The binder covers a mostly helical patch on an ABC transporter protein from Actinomycetota. Leucines and a glycine form the nonpolar middle of this surface, with arginines along its edge and a loop carrying a tyrosine at one end. All structures and binding outcomes here are computational predictions, computed rather than measured.

Target sequence: MLHAHGVTKRYGAIRALDGFTLDVAAGEITGLVGHNGAGKSTFAEILTGVVAPDAGTVRIGGRPPGAARGDVGVAPQQIALYPAATAREHLRLFGGLAGLRRRALAAASAEVINDLRLGDFLDRRTGLLSGGQQRRVQAAIALLHRPGLLVMDEPTAGADPETRQSLLAVLRRRAADGCAVLYTTHYLPELGELGATIAVARQGRVIARGTGPELPGSLT

Starting design, a 66-residue minibinder: NKNYQILMEFVEAIKAIKELKKAYKDDGEDDEFFDELLEDVLKIFRKFAEGDEELEKMFEEYLKKI

Here is the predicted structure of the unmutated complex.
């Protein structure tokens, strides 16, 4: 599903990505781990088409990131919601932009509202929500159009235990249905709960791949 | 400029909805849906730009181009 090979990106003297190579198969959940500055955020920006790489190739479902935008869902670490709009308004807007119409939009919205427990604050302005509630809205938007690739950056931060479990369960279900998931977290037990393969990033490069038991703790 | 970046996001959303409407125009069943979606974008922008006359003016100028 996701194929990245030799991806390089420079910002002046800083090589944010330096030969970043990563494949994520359909149905695979990959935990991307590494210190801040390892290249995770820059790679996510390339996957969304916001940033073009200086070298290397990226394919999402066989297409470059710009052409694949409709098949990617992103829940970023920073809140990127319109604070004067409600969660319901976000779902309608982003679902419509993804090509979901009337019945399909209603069905997809109902599913993510239930899965991420949005009902109690669905009609409140997102600027009035807690950070954890805002992250749930972002996750719902990312899931709404059933993309082939999900990019999830610490999506459980600030979530209560029940909401955290609901989100992880949704991700496992989407992966079981063929979705490729790229998941970043500082709470490594979540990767075990997801059954994730692990990619360790350092200095703009993936330096190790495997499952949790196969990788030395010193690499993480 | 953050206000300009947000303005351009709304402009790009409107462009995208117009392209979707065009792609589905002979479908018949969803012409009103995309018009409703355009109204949703405008309502959200008005909430964002409330009290900022310069921002509203810039938005209207971009809307005339598309």
């Amino acid at each position: 599903m996701l194929h990245a090979h030799g991806v390089t990106k420079r910002y002046g003297a800083i090589r944010a990505l330096d030969g970043f190579t990563l494949d994520v198969a359909a149905g695979e959940i990959t935990g991307l781990v590494g210190h801040n500055g390892a290249g995770k955020s820059t790679f996510a920006e390339i996957l969304t088409g916001v940033v073009a790489p200086d070298a290397g190739t990226v394919r999402i479902g066989g297409r470059p990131p710009g052409a694949a935008r409709g098949d990617v869902g992103v829940a970023p670490q920073q809140i990127a919601l319109y604070p004067a709009a409600t969660a319901r308004e976000h779902l309608r807007l982003f679902g419509g932009l993804a090509g979901l119409r009337r019945r399909a939009l209603a069905a997809a919205s109902a599913e993510v509202i239930n899965d991420l427990r949005l009902g109690d604050f669905l009609d409140r302005r997102t600027g009035l929500l807690s950070g954890g509630q805002q992250r749930r809205v972002q996750a719902a938007i990312a899931l709404l159009h059933r993309p082939g690739l999900l990019v999830m950056d610490e999506p459980t931060a600030g979530a209560d235990p029940e909401t955290r479990q609901s989100l992880l369960a949704v991700l496992r279900r989407r992966a079981a249905d063929g979705c490729a998931v790229l998941y970043t977290t500082h709470y490594l037990p979540e990767l075990g709960e997801l059954g994730a393969t692990i990619a360790v990033a350092r200095q703009g490069r993936v330096i190790a791949r495997g499952t949790g038991p196969e990788l030395p703790g010193s690499l993480t | 400029n953050k206000n300009y970046q947000i303005l351009m996001e709304f402009v790009e959303a409107i462009k995208a909805i117009k392209e979707l409407k065009k792609a589905y125009k002979d479908d018949g069943e969803d012409d009103e849906f995309f018009d409703e979606l355009l109204e949703d974008v405008l309502k959200i922008f008005r909430k964002f730009a409330e009290g900022d006359e310069e921002l509203e003016k810039m938005f209207e100028e971009y809307l005339k181009k598309i």

The binder meets the patch with two helices. Helix 1 lies against target Y82 and L97 and reaches R101. Helix 2 sets nonpolar side chains against the target helix bearing L93 and G96, pairs acidic ones with target R92, R101 and R102, and reaches E89 with a lysine. Each mutant is built on the running best and compared with it, beginning with the starting design. Replacements always refer to binder positions.

## Mutant 1: I17L

Binder I17, in helix 1, rests against target L97. With leucine in its place the design is more likely to bind, by the model, and becomes the running best.

L17 touches the same L97. Nearby, binder L20 picks up a contact with target G99, while binder F33 loses one with G96. Leucine branches farther from the backbone than isoleucine and suits a helix better, which may let this stretch settle more comfortably on the target.

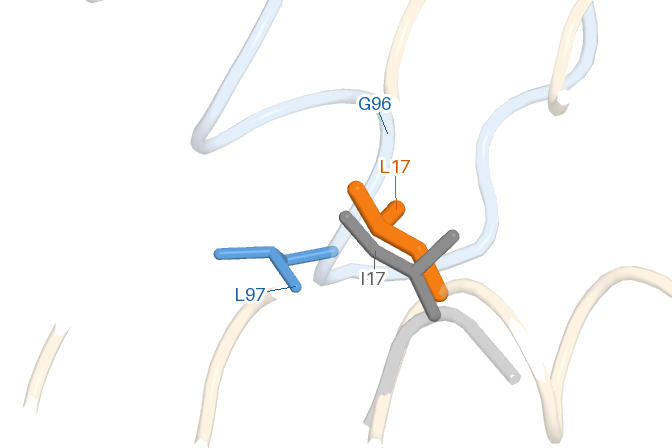
The I17L replacement beside target G96 and L97, with the old side chain in gray, the new one in orange and target residues in blue. Each close-up shows one of several predicted models, with close polar atoms joined by dashes; the discussion ignores those that don't recur across predictions.

## Mutant 2: E29D

E29, in binder helix 2, only grazes target R102 and R103. Shortening it to aspartate is predicted to be tolerated, with no real change, and the running best keeps E29.

D29 retains a faint contact with R102. The charge is the same and the side chain lies at the fringe of the interface, so there is probably little to lose.

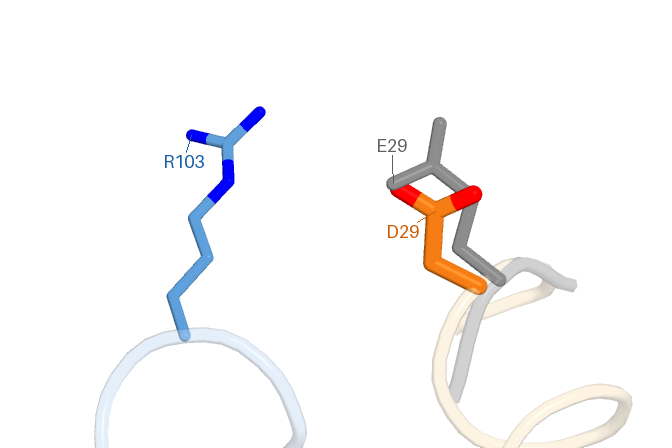
The E29D replacement, shown with target R103.

## Mutant 3: E36A

Binder E36, in helix 2, forms salt bridges with target R92 and R102. Replacing it with alanine brings a large predicted loss.

The model can no longer place the binder on the target with confidence. Alanine has neither the charge nor the reach to engage the arginines, which suggests that the carboxylate between them helps fix helix 2 in position.

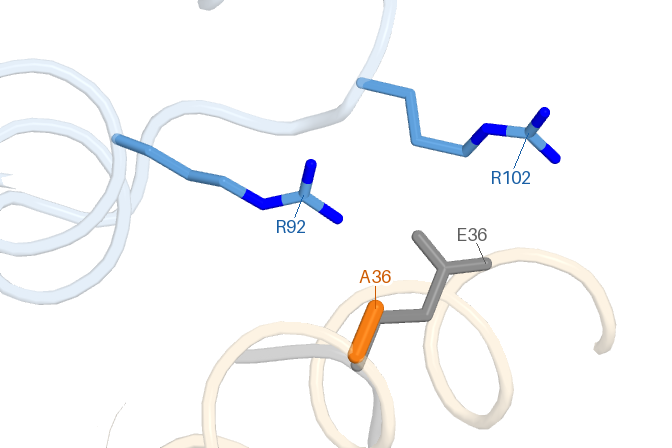
The E36A replacement, shown with target R92 and R102.

## Mutant 4: L17A+F33Y

Binder L17 contacts target L97, and F33 in helix 2 lies against target R101, R102 and L105. The double mutant underperforms badly in silico.

No reliable complex emerges. Alanine would withdraw most of the nonpolar surface offered to L97, and tyrosine would bring a hydroxyl into a spot lined by leucine and the aliphatic stems of arginines. Either could be responsible, as neither is tested alone.

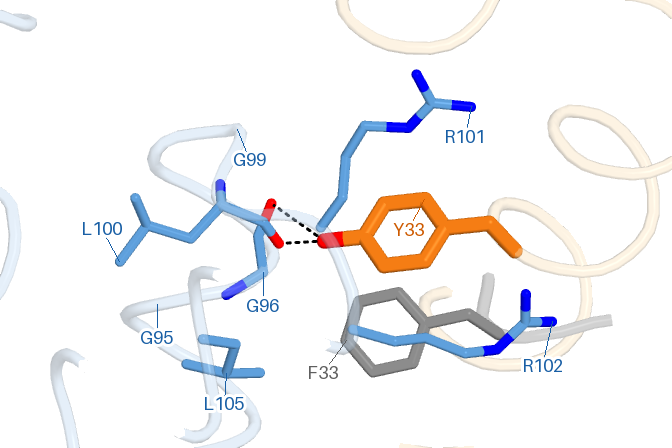
The F33Y replacement among target G96, R101, R102, L105 and their neighbours.

## Mutant 5: I14V+F33L

Binder I14, in helix 1, has no lasting contact with the target, whereas F33 sits against R101, R102 and L105. Together these replacements are predicted to weaken binding sharply.

The binder's placement becomes uncertain. Leucine lacks the broad, flat face that phenylalanine offers to arginine side chains, making F33L a plausible cause. The smaller valine could also loosen the binder's own packing, so the blame cannot be assigned.

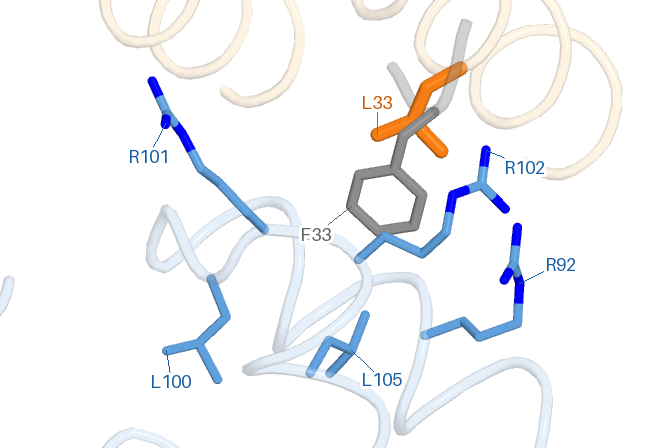
The F33L replacement, laid onto the earlier design's pose, with target R92, R101, R102 and L105.

## Mutant 6: L20F+L37H

In helix 1, binder L20 touches target L97 and G99, and in helix 2, L37 touches R92 and G96. By the model, this mutant is far less likely to bind.

There is no dependable pose to inspect. A glycine in a target helix leaves a shallow nonpolar hollow that suits leucine, and a polar histidine ring may fit it poorly. The extra bulk at position 20 may contribute too.

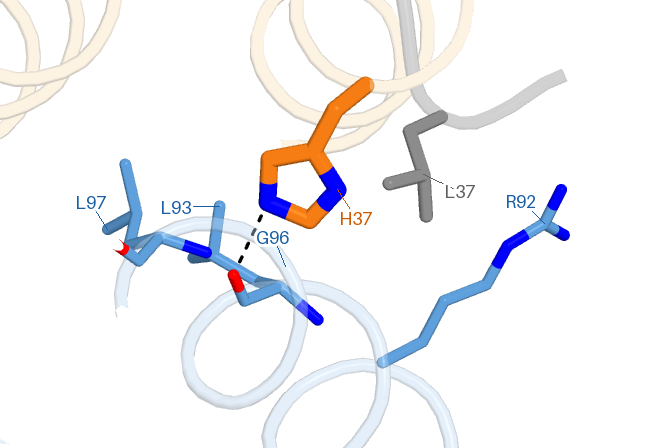
The L37H replacement facing target R92, L93, G96 and L97.

## Mutant 7: E36D

This replacement keeps the charge of binder E36, the partner of target R92 and R102, on a side chain one methylene shorter. It is predicted to be severely damaging.

As with alanine, the model finds no convincing arrangement of the two chains. Negative charge alone therefore seems insufficient here. The carboxylate probably needs the length of glutamate to reach both arginines.

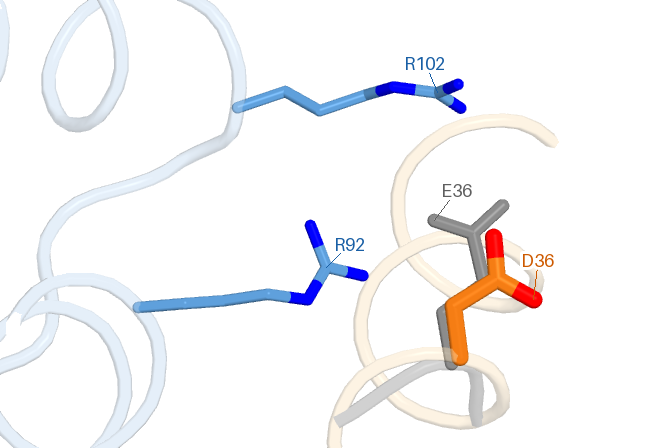
The E36D replacement, shown with target R92 and R102.

## Mutant 8: F10I+D30E

Binder F10, in helix 1, leans on target Y82, while D30, near the start of helix 2, lies against R101 and forms a salt bridge with it. The pair gives a steep predicted loss.

The docking is too uncertain to yield contacts. Isoleucine gives up an aromatic contact with the tyrosine, and glutamate may carry its charge beyond the best position for R101. The two effects cannot be separated.

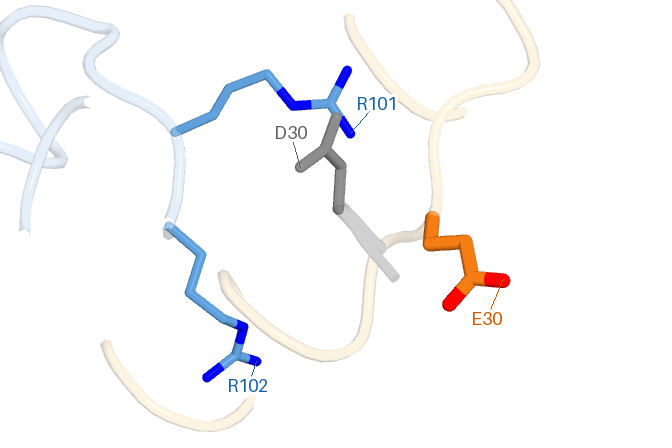
The D30E replacement, shown with target R101 and R102.

## Mutant 9: D30W+L37W

Tryptophans replace binder D30, which pairs with target R101, and L37, which rests on R92 and G96. In silico, the mutant underperforms the running best by a wide margin.

No well-defined complex is predicted. One replacement removes a salt bridge, and the other puts the largest side chain where leucine already comes close to the target helix. Lost charge pairing and crowding are both reasonable explanations.

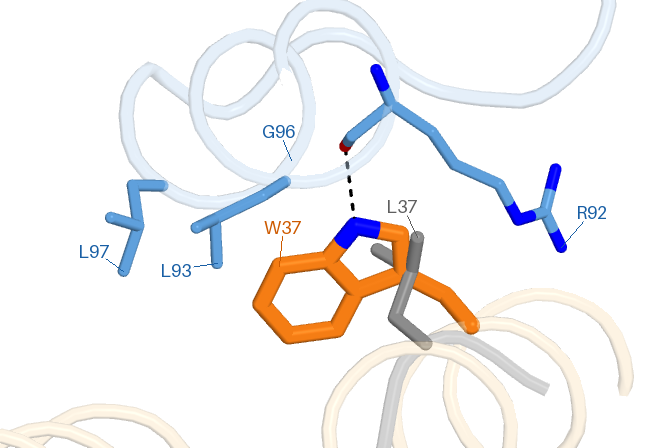
The L37W replacement facing target R92, L93, G96 and L97.

## Mutant 10: D30W

Here tryptophan replaces only D30, the binder's salt-bridge partner for target R101. The change is predicted to weaken binding greatly.

Again the binder has no trustworthy placement. D30W is thus enough to account for the previous result, which leaves the effect of L37W unknown. Tryptophan can stack on arginine, but here that apparently cannot substitute for a compact acidic side chain.

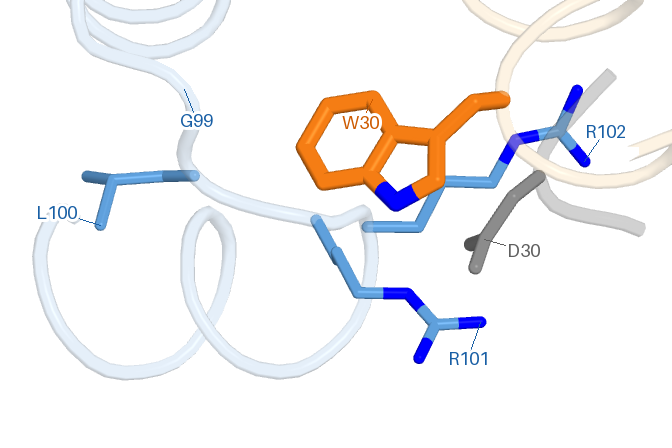
The D30W replacement, shown with target G99, L100, R101 and R102.

## Mutant 11: K47R

Binder K47, toward the far end of helix 2, touches target A84 and forms a salt bridge with E89. Arginine is predicted to be advantageous, and K47R joins I17L in the running best.

R47 keeps the E89 salt bridge, donates a hydrogen bond to the backbone of A84 and lies against target R125. Its guanidinium group can serve several acceptors at once, which probably explains the benefit and outweighs any repulsion from the like charge of R125.

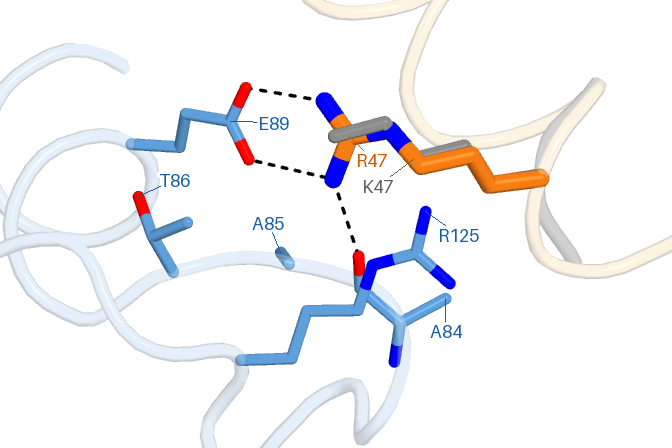
The K47R replacement, shown with target A84, A85, T86, E89 and R125.

## Mutant 12: L20F

Binder L20, which contacts target L97 in the running best, now becomes phenylalanine with no other replacement. The result is a large predicted loss.

F20 still touches L97, but contacts shift elsewhere. Binder F33 gains G96 and V41 gains L93, while binder I6 loses its contact with target Y82 and E9 loses its hydrogen bond to that tyrosine. In this background the larger ring may tilt the binder, drawing the early part of helix 1 away from Y82.

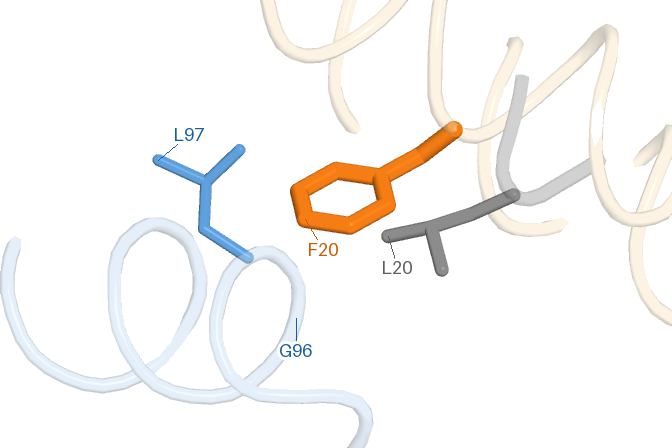
The L20F replacement beside target G96 and L97.

## Mutant 13: D40E

Binder D40, in helix 2, forms a salt bridge with target R92. With glutamate the design is about as likely to bind, by the model, and the running best keeps D40.

E40 preserves the salt bridge and also lies along the R92 side chain. Unlike position 36, this one accepts either acid, perhaps because a flexible arginine can adjust to it.

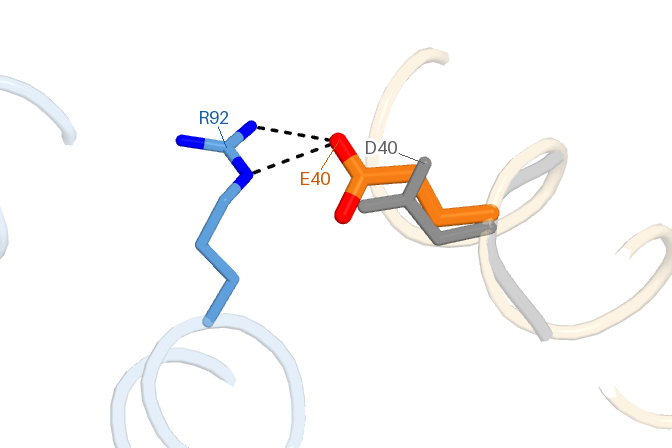
The D40E replacement, shown with target R92.

## Mutant 14: I6V

I6, early in binder helix 1, touches target Y82. Valine brings neither a predicted gain nor a loss and is not carried forward.

V6 still reaches Y82, so the missing methyl group seems dispensable. At the other end of the helix, binder Y24 adds a hydrogen bond to the backbone of target G99, and D27 in the following loop settles against R101, without any net predicted benefit.

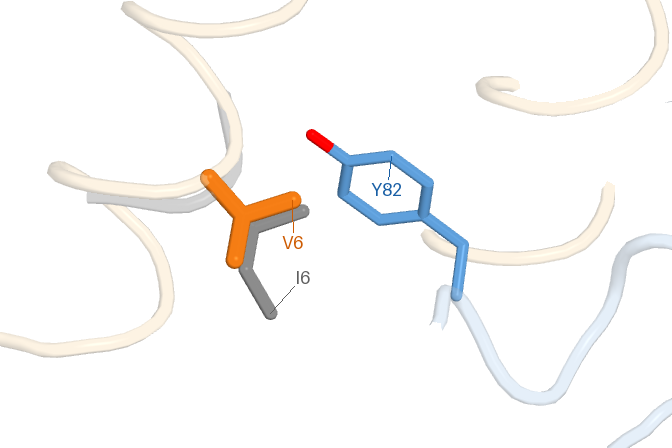
The I6V replacement, shown with target Y82.

## Mutant 15: D40I

Isoleucine replaces binder D40, the acid that joins E36 in pairing with target R92. This mutant is predicted to bind much more weakly.

The model cannot settle on a pose. Since aspartate and glutamate both serve here, the likely cause is the loss of negative charge beside R92. A branched nonpolar side chain may also sit awkwardly at this polar edge.

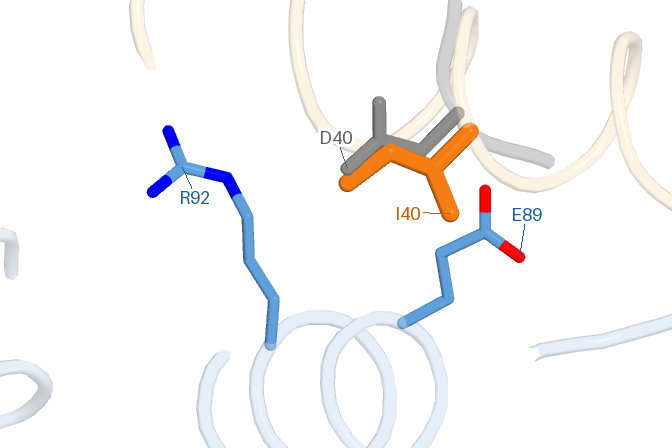
The D40I replacement, shown with target E89 and R92.

## Mutant 16: A13H+L38I

Binder A13, in helix 1, touches target L97, and L38, in helix 2, makes no consistent contact with the target. The double mutant outperforms the running best in silico, and both replacements are carried forward.

H13 hydrogen bonds to target Y82 and lies against Y82, L93 and L97, while I38 stays out of the interface. The imidazole appears to fill space that alanine leaves open and to give the tyrosine a polar partner. That makes A13H the likelier source of the gain, although no mutant separates it from L38I.

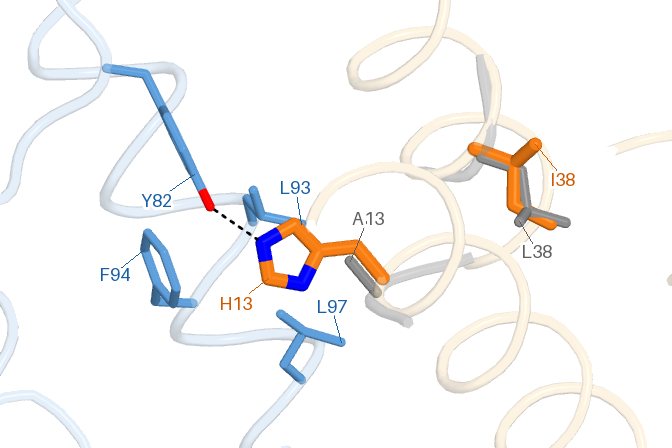
The A13H+L38I mutant, shown with target Y82, L93, F94 and L97.

## Mutant 17: L20F+E29D

Binder L20 rests on target L97, and E29 only brushes R102. In the design now carrying H13 and I38, the two replacements are predicted to be tolerated, with no clear gain, so the running best stands.

F20 contacts L97 and G99, D29 forms a salt bridge with R102, and binder L17 and F34 both gain contact with G96. The large predicted cost of L20F in mutant 12 does not recur. The new salt bridge may offset it, or H13 may hold helix 1 against Y82, but these data cannot distinguish the two.

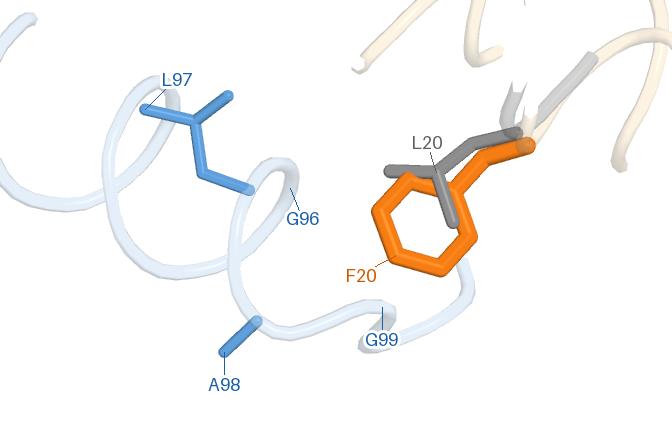
The L20F replacement beside target G96, L97, A98 and G99.

## The overall best design

The best design is mutant 16, which carries A13H+I17L+L38I+K47R. By the model, it is far more likely to bind than the starting design, and its interface is predicted with confidence.

Final sequence: NKNYQILMEFVEHIKALKELKKAYKDDGEDDEFFDELIEDVLKIFRRFAEGDEELEKMFEEYLKKI

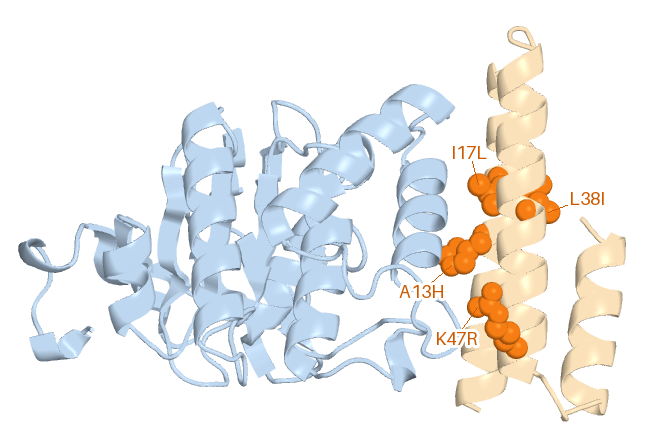
The whole final complex, with the target in pale blue, the binder in pale orange and the side chains that differ from the start as orange spheres.

## What this target wants

The predictions favor acidic binder residues facing the target's arginines. Position 36 calls for glutamate, whose length spans R92 and R102, while position 40 pairs with R92 as either aspartate or glutamate. Aspartate is the supported choice at position 30, opposite R101. At the other end of the patch, arginine at 47 is preferred to lysine for engaging E89 and the A84 backbone.

In the middle, the model favors leucine at 17 against target L97. Histidine at 13, tested only alongside L38I, links L93 and L97 to Y82, which binder I6, E9 and F10 also contact. F10, F33 and L37 are best retained, though the evidence for each comes only from double mutants. Positions 6 and 29 accept a slightly shorter side chain of the same kind.

The changes to avoid, on these predictions, are removing the charge at 36 or 40, shortening E36 and putting tryptophan at 30. Phenylalanine at 20 depends on its surroundings and gives no predicted gain in any mutant tried, so leucine is the safer choice.